The target was the C-terminal domain-containing HupH hydrogenase expression protein from Pseudomonadota. Its binding site combined a largely nonpolar strand surface with helices and loops bearing several acidic side chains.

Target sequence: MPSINSDDEPWRGNALPLLNEIRHALEQLLSSGETTVIDLGALPMGPQDEAELLAALGTGEVDATINAGGPSSVRETAFHGVWLVTHRNELDEIVARFVEVAFVPELLMSQPEDVADSIAALAKNLGVEQNIRK

The starting design was a helical minibinder of 82 residues: PRPLTKQERKERFVLLYLLRKMAEEGRRQGFPRYERLMEETVEKSEEGEFKEALEAFERAEEVNGELANRIKGIPEEIAKLI

The two are predicted to dock like this:
Amino acid sequence: MPSINSDDEPWRGNALPLLNEIRHALEQLLSSGETTVIDLGALPMGPQDEAELLAALGTGEVDATINAGGPSSVRETAFHGVWLVTHRNELDEIVARFVEVAFVPELLMSQPEDVADSIAALAKNLGVEQNIRK
Amino acid sequence: PRPLTKQERKERFVLLYLLRKMAEEGRRQGFPRYERLMEETVEKSEEGEFKEALEAFERAEEVNGELANRIKGIPEEIAKLI
């Protein structure tokens, strides 16, 4: 019978495999550009495992907030390309937390529709659209 | 589908982000019916068909309520956009 569950406290079991998964995801990002998301809330982790993972990931220099209903936080970890994404509801409660492996996290990208709005708005401020329709 | 306001487009953007991550997690965990229903929820939300998106989400919830309900408030956010 395997004894892995009898005398061990497996606090490193979920954190260590996840760190290796993140390393593999970084290799995949660099080789093919493919991004990865890990949903921390969907994993069979205890609070100690999550704390160990977050401590190992550390912090970097980028910290961004997107406000849409509730705030979404996008924080750089100590590892370039590894981002911690935290979503809160309108009551400021955490409803989701992800590790996203990407050159730039998806939520930070400007959307083409919003860029098109900015083109029109800037043209109006500069007076360009008024001259075109006369 | 009705045109969305600027704020509603931002809300849809964050909603789509969350729904896509839920679909990816269903794939990672080996729940292909859940994944497909979340992908349908994404597609309907992209098309502005939020009533159909809510129905697809509810079916995904029946397939795997633990995954669907881990992120609270998703059906309410879809319903706001109907």

The binder's first helix lay across the site, setting Tyr17 and Leu18 against target Phe98 and its neighbours, while binder Arg70 reached target Asp39 from the fourth helix. All structures and binding effects here were model predictions, and experiments might show otherwise. Each trial mutated the best binder so far, called the working design.

## Trial 1: positions 21 and 72

The predicted consequence of Lys21Gln with Lys72Gly was a large gain in complex formation. Binder Gln21 still rested against target Val37 and Phe98 but lacked lysine's salt bridge to target Glu106. Loop position 72 only grazed target Val95, before and after. These contacts did not explain the gain, and neither mutation could be credited alone. Both were carried forward.

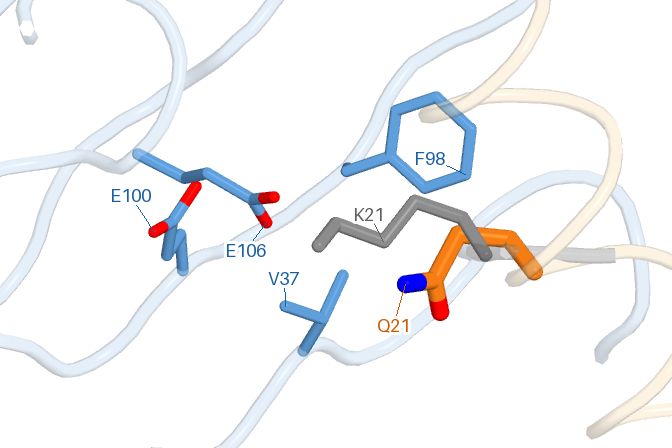
Lys21Gln, with the old side chain gray, the new one orange, and target Val37, Phe98, Glu100 and Glu106 blue. These views use one predicted model apiece and draw its polar contacts as dashes; the discussion ignores those that don't recur across predictions.

## Trial 2: position 77

Glu77Met was judged stabilizing for binding in the model. In the binder's fifth helix, Glu77 had sat close to target Glu90, whereas methionine made no lasting contact. Relief of repulsion between two carboxylates was the likely benefit, even though binder Glu25 now approached target Asp39. The mutation was kept.

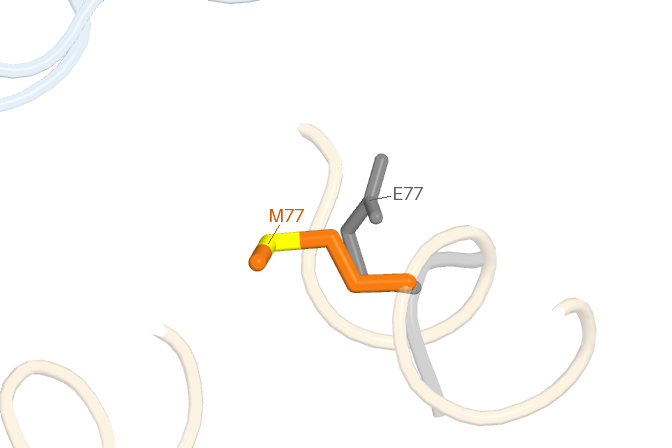
Glu77Met, with no target residue near enough to be drawn.

## Trial 3: positions 7 and 12

Predicted binding deteriorated after Gln7Phe and Arg12Tyr. Binder Gln7 had hydrogen-bonded to the backbone of target Asn67, and binder Arg12 had paired with target Glu113. Neither aromatic replacement found a steady partner, so the first helix apparently gave up polar contacts for nothing in return. The pair was discarded.

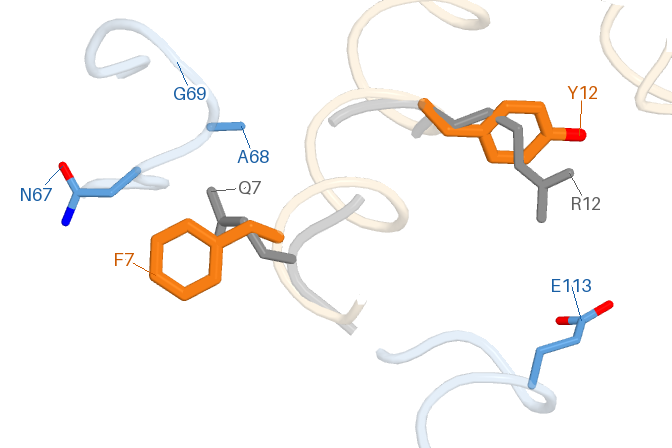
Gln7Phe and Arg12Tyr beside target Asn67, Ala68, Gly69 and Glu113.

## Trial 4: positions 13 and 20

Applied to the working design, Phe13Lys with Arg20Lys favored modelled binding. Binder Lys13 retained phenylalanine's contact with target Leu107 and Gln111 and added hydrogen bonds to the target backbone at Leu107 and Met109. Lysine can do both because its hydrocarbon stem ends in an ammonium group.

Binder Lys10 also gained a bond to the backbone of target Asn67, while position 20 lost its salt bridge to target Glu106. Both mutations were carried forward, though this trial could not separate their effects.

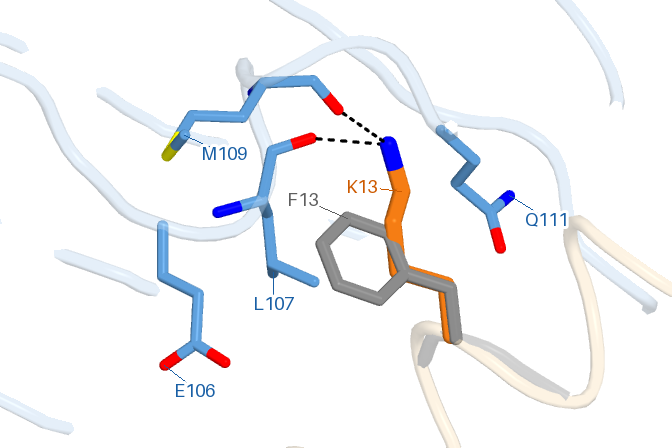
Phe13Lys among target Glu106, Leu107, Met109 and Gln111.

## Trial 5: position 9

With Arg9Ile, recognition of the target was expected to deteriorate. Binder Arg9, in the first helix, had formed salt bridges with target Asp114 and Asp117, lain against Glu113 and made a backbone hydrogen bond with Gln111. Isoleucine merely brushed Asp114, suggesting that this acidic patch called for a long, positive side chain. Arginine stayed.

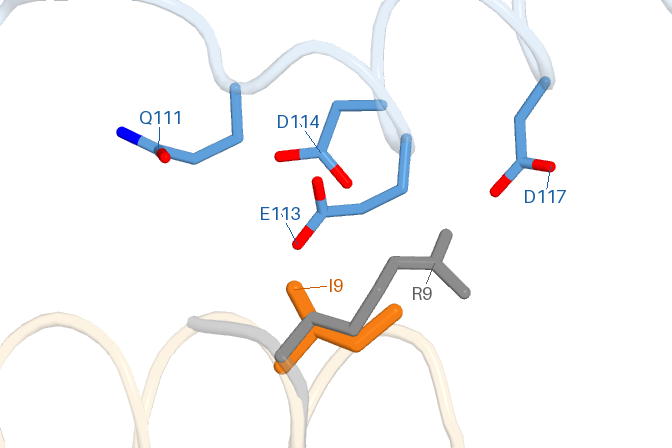
Arg9Ile facing target Gln111, Glu113, Asp114 and Asp117.

## Trial 6: position 13

For Lys13Phe, the computed consequence was a loss in complex formation. The restored ring lay against target Glu106, Leu107 and Gln111 but could not hydrogen-bond to the backbone there, and binder Arg9 and Lys10 each lost a hydrogen bond too. Because binder Lys20 remained, this reversal isolated position 13 and supported lysine there, which was retained.

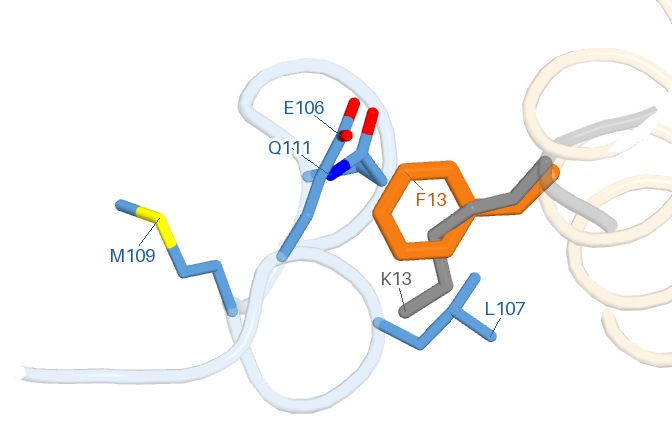
Lys13Phe with target Glu106, Leu107, Met109 and Gln111.

## Trial 7: positions 9 and 70

Arg9Lys with Arg70Asp was predicted to be strongly destabilizing for binding. Binder Lys9 still made salt bridges, now with target Glu113 and Asp117. Binder Arg70 had paired with target Asp39, bonded to the backbone of Gly41 and leaned on Gly41 and Ala42, but aspartate only brought negative charge near Asp39. That reversal was plausibly the greater cost, although it was not tested alone. Neither mutation was kept.

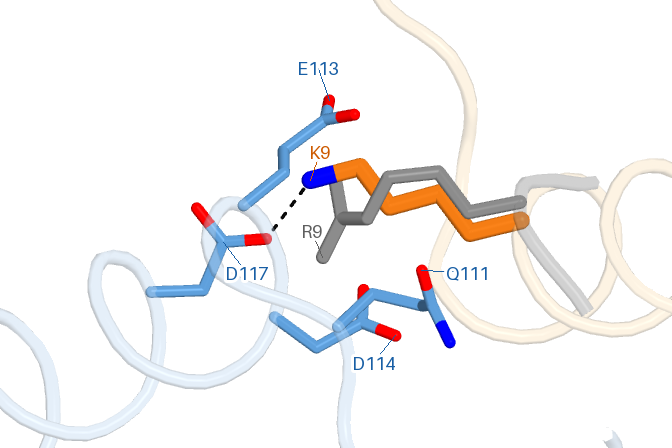
Arg9Lys near target Gln111, Glu113, Asp114 and Asp117.

## Trial 8: positions 9 and 70

Modelled binding deteriorated sharply after Arg9Tyr and Arg70Ile. Binder Tyr9 scarcely reached target Asp114 and Asp117, and binder Ile70 touched only target Ala42. No negative charge was introduced, so losing the polar contacts at both ends of the site seemed sufficient for a large penalty. The working design was unchanged.

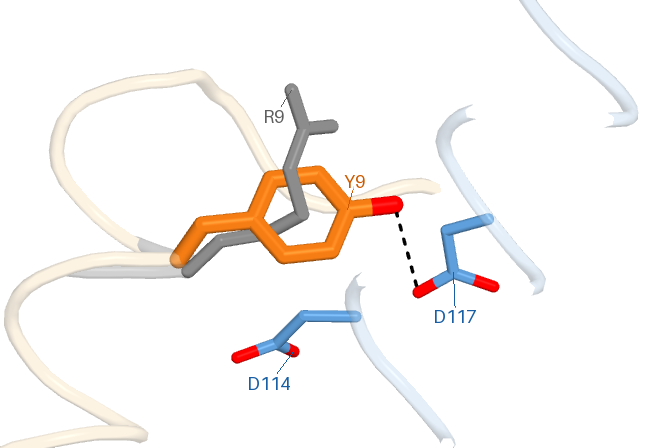
Arg9Tyr near target Asp114 and Asp117, with the old binder superimposed on the new pose.

## Trial 9: position 18

Introduced into the working design, Leu18Phe strongly disfavored predicted binding. From the middle of the first helix, both side chains rested on target His87 and Phe98, so the contacts offered no clear explanation. A larger, rigid ring may have fitted this surface less well. Leucine was retained.

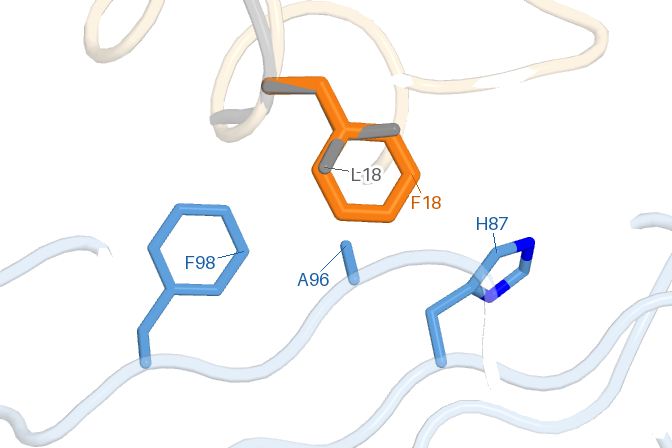
Leu18Phe against target His87, Ala96 and Phe98.

## Trial 10: positions 71 and 75

Once Ile71Phe and Pro75Leu were made, computed recognition of the target declined. Binder loop residue 71 extended its contact from target Ala96 to Val95 and Phe98, while position 75 had no steady partner in either form. However, binder Arg70 lost its hold on target Gly41 and Ala42, which may have outweighed the added packing. Replacing proline could also have affected the fifth helix. Both mutations were dropped.

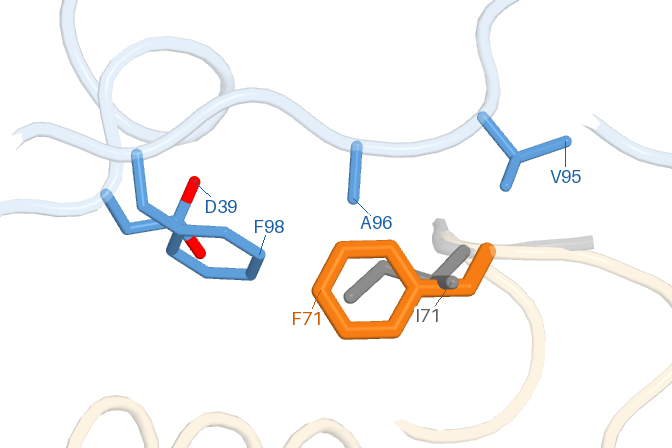
Ile71Phe beside target Asp39, Val95, Ala96 and Phe98.

## Trial 11: position 71

Ile71Lys brought a predicted loss in complex formation. The lysine lay on target Ala96 and Phe98 and formed a salt bridge with Asp39, but binder Arg70 lost both its own bridge to Asp39 and its contacts with target Gly41. The new charge seemed to compete with its neighbour for one partner. Isoleucine stayed.

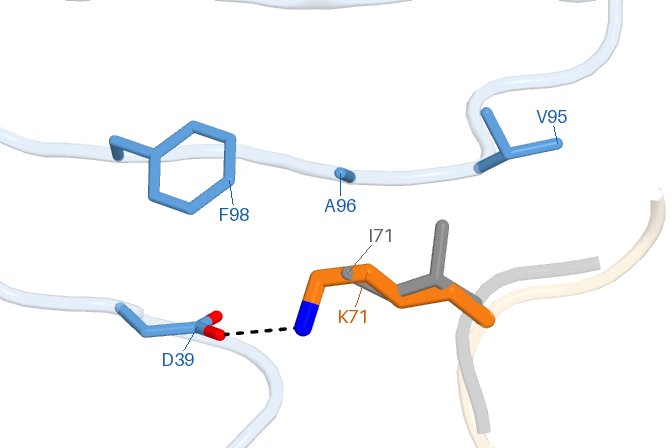
Ile71Lys with target Asp39, Val95, Ala96 and Phe98.

## Trial 12: positions 7 and 71

The model's verdict on Gln7Lys with Ile71Phe was strong destabilization of binding. Binder Phe71 added contact with target Phe98, but binder positions 7 and 10 lost their bonds to the backbone of target Asn67, and binder Val14 left target Ala68. Loosening along this target loop may have contributed, though neither mutation could be blamed alone. The pair was set aside.

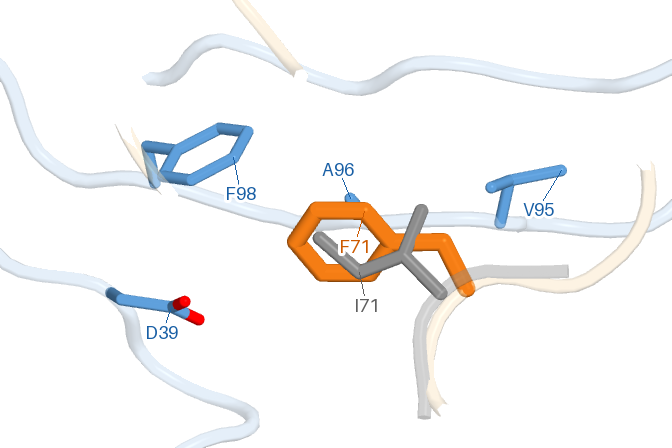
Ile71Phe near target Asp39, Val95, Ala96 and Phe98.

## Trial 13: positions 9 and 25

Computed binding worsened greatly after Arg9Ser and Glu25Arg. Binder Arg25 turned a like-charge encounter with target Asp39 into a salt bridge. Binder Ser9, however, offered only a hydrogen bond to target Asp114, and binder Arg70 slipped off target Ala42. Any benefit from the new bridge apparently failed to cover these losses, and neither mutation was adopted.

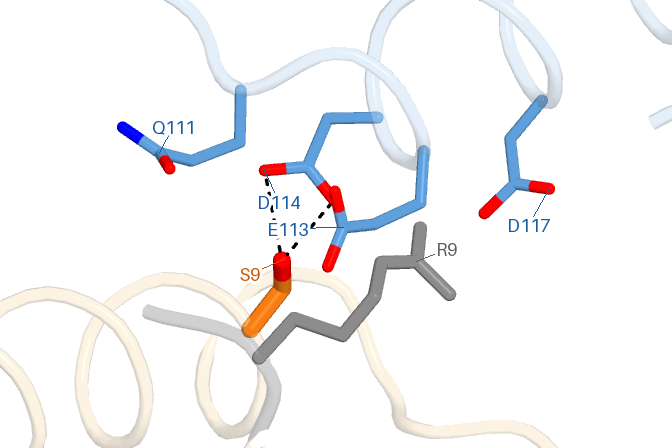
Arg9Ser facing target Gln111, Glu113, Asp114 and Asp117.

## Trial 14: positions 70 and 71

Applied together, Arg70Ala and Ile71Leu heavily disfavored binding in the model. Binder Ala70 made no persistent contact, and binder Leu71 only skimmed target Asp39, Val95 and Ala96. This part of the binder thus lost both its salt bridge and its firm packing, a likely reason for the large drop. Both original residues remained.

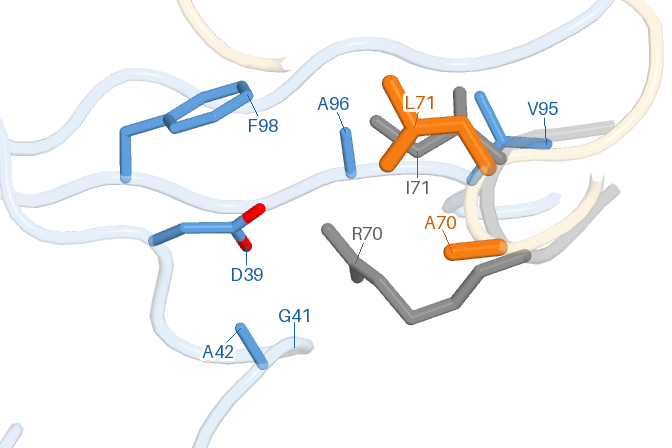
Arg70Ala and Ile71Leu with target Asp39, Gly41, Ala42, Val95, Ala96 and Phe98.

## Trial 15: positions 21 and 70

With Gln21Arg and Arg70Glu, recognition was predicted to deteriorate. Binder Arg21 kept contact with target Val37 and Phe98 and added a salt bridge to Glu106. Binder Glu70 still touched target Gly41 but placed a like charge beside Asp39. Exchanging attraction for repulsion there probably outweighed any gain at position 21, and the pair was rejected.

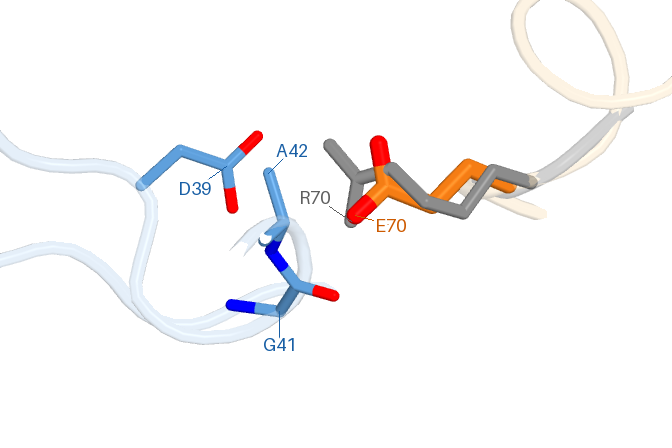
Arg70Glu beside target Asp39, Gly41 and Ala42.

## Trial 16: position 70

The modelled consequence of Arg70Leu was a loss in complex formation. Leucine preserved contact with target Ala42 but could neither pair with Asp39 nor bond to the Gly41 backbone. This single mutation isolated position 70 and suggested that nonpolar bulk could not replace arginine's charged tip. Arginine was kept.

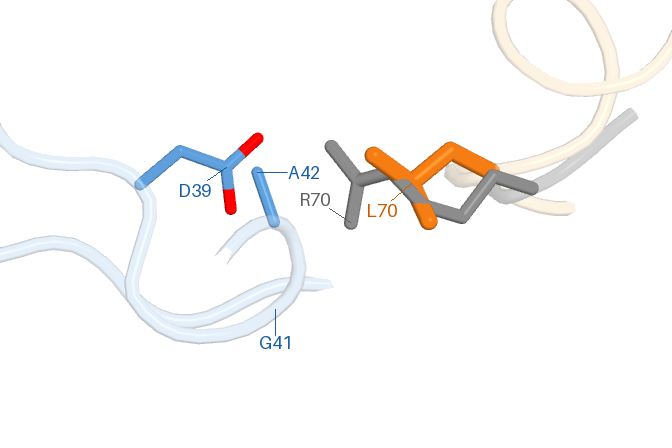
Arg70Leu near target Asp39, Gly41 and Ala42.

## Trial 17: positions 6 and 71

Lys6Arg with Ile71Arg was computed to be highly destabilizing for binding. Binder position 6 hardly touched target Asp114 in either form. Binder Arg71 paired with target Asp39, while binder Arg70 lost that bridge and its packing against target Gly41. This resembled the apparent competition with Ile71Lys, although an effect of Lys6Arg could not be excluded. Neither was carried forward.

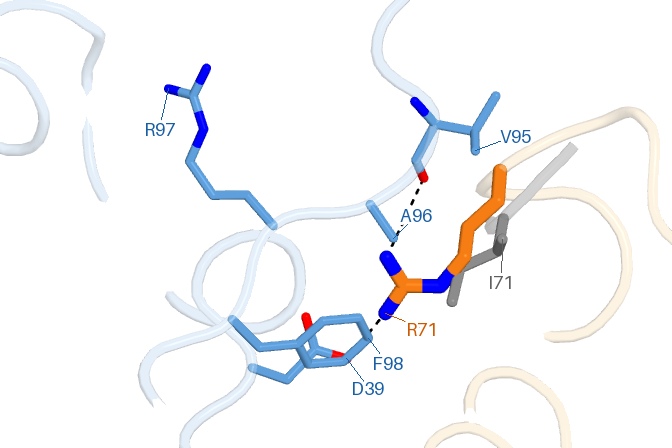
Ile71Arg among target Asp39, Val95, Ala96, Arg97 and Phe98.

## Trial 18: positions 9 and 21

Predicted binding deteriorated steeply after Arg9Val and Gln21Tyr. Binder Tyr21 stayed against target Val37 and Phe98 and added a hydrogen bond to Asp39, but binder Val9 made only glancing contact with target Asp114. The missing salt bridges probably contributed, as with Arg9Ile, while tyrosine's own effect remained unresolved. Both mutations were discarded.

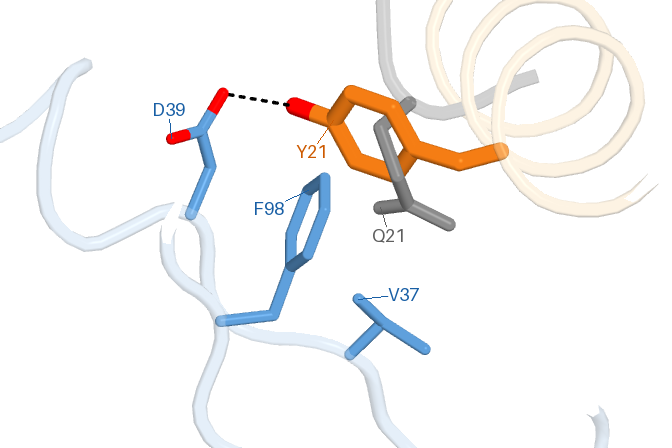
Gln21Tyr against target Val37, Asp39 and Phe98.

## What the predictions favored

The best design overall came from trial 4 and was predicted to bind far better than the start. It carried Phe13Lys, Arg20Lys, Lys21Gln, Lys72Gly and Glu77Met.

Final sequence: PRPLTKQERKERKVLLYLLKQMAEEGRRQGFPRYERLMEETVEKSEEGEFKEALEAFERAEEVNGELANRIGGIPEMIAKLI

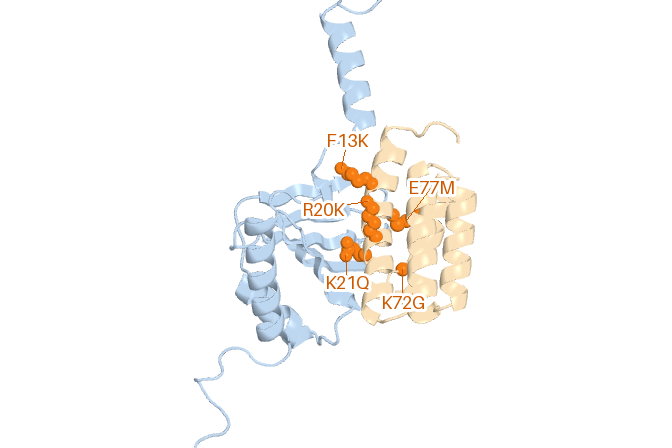
The whole final complex, with the target pale blue, the binder pale orange and side chains differing from the start as orange spheres.

The predictions favored a long, positive side chain at each end of the site: binder Arg9 against target Asp114 and Asp117, and binder Arg70 against target Asp39 and Gly41. At binder position 13 they preferred lysine, able to bond to the target backbone, over phenylalanine.

Between these ends, binder Tyr17, Leu18, Gln21 and Ile71 covered the strand surface. Leucine was preferred to phenylalanine at 18, and isoleucine to lysine at 71. Tyr17 was never varied, and Gln21 and Gly72 were supported only as a pair.

The predictions argued against acidic binder residues near target carboxylates, notably at 70 and 77, and against a positive residue at 71 that could displace Arg70. Added contacts were generally not favored when they came at the expense of either anchoring arginine.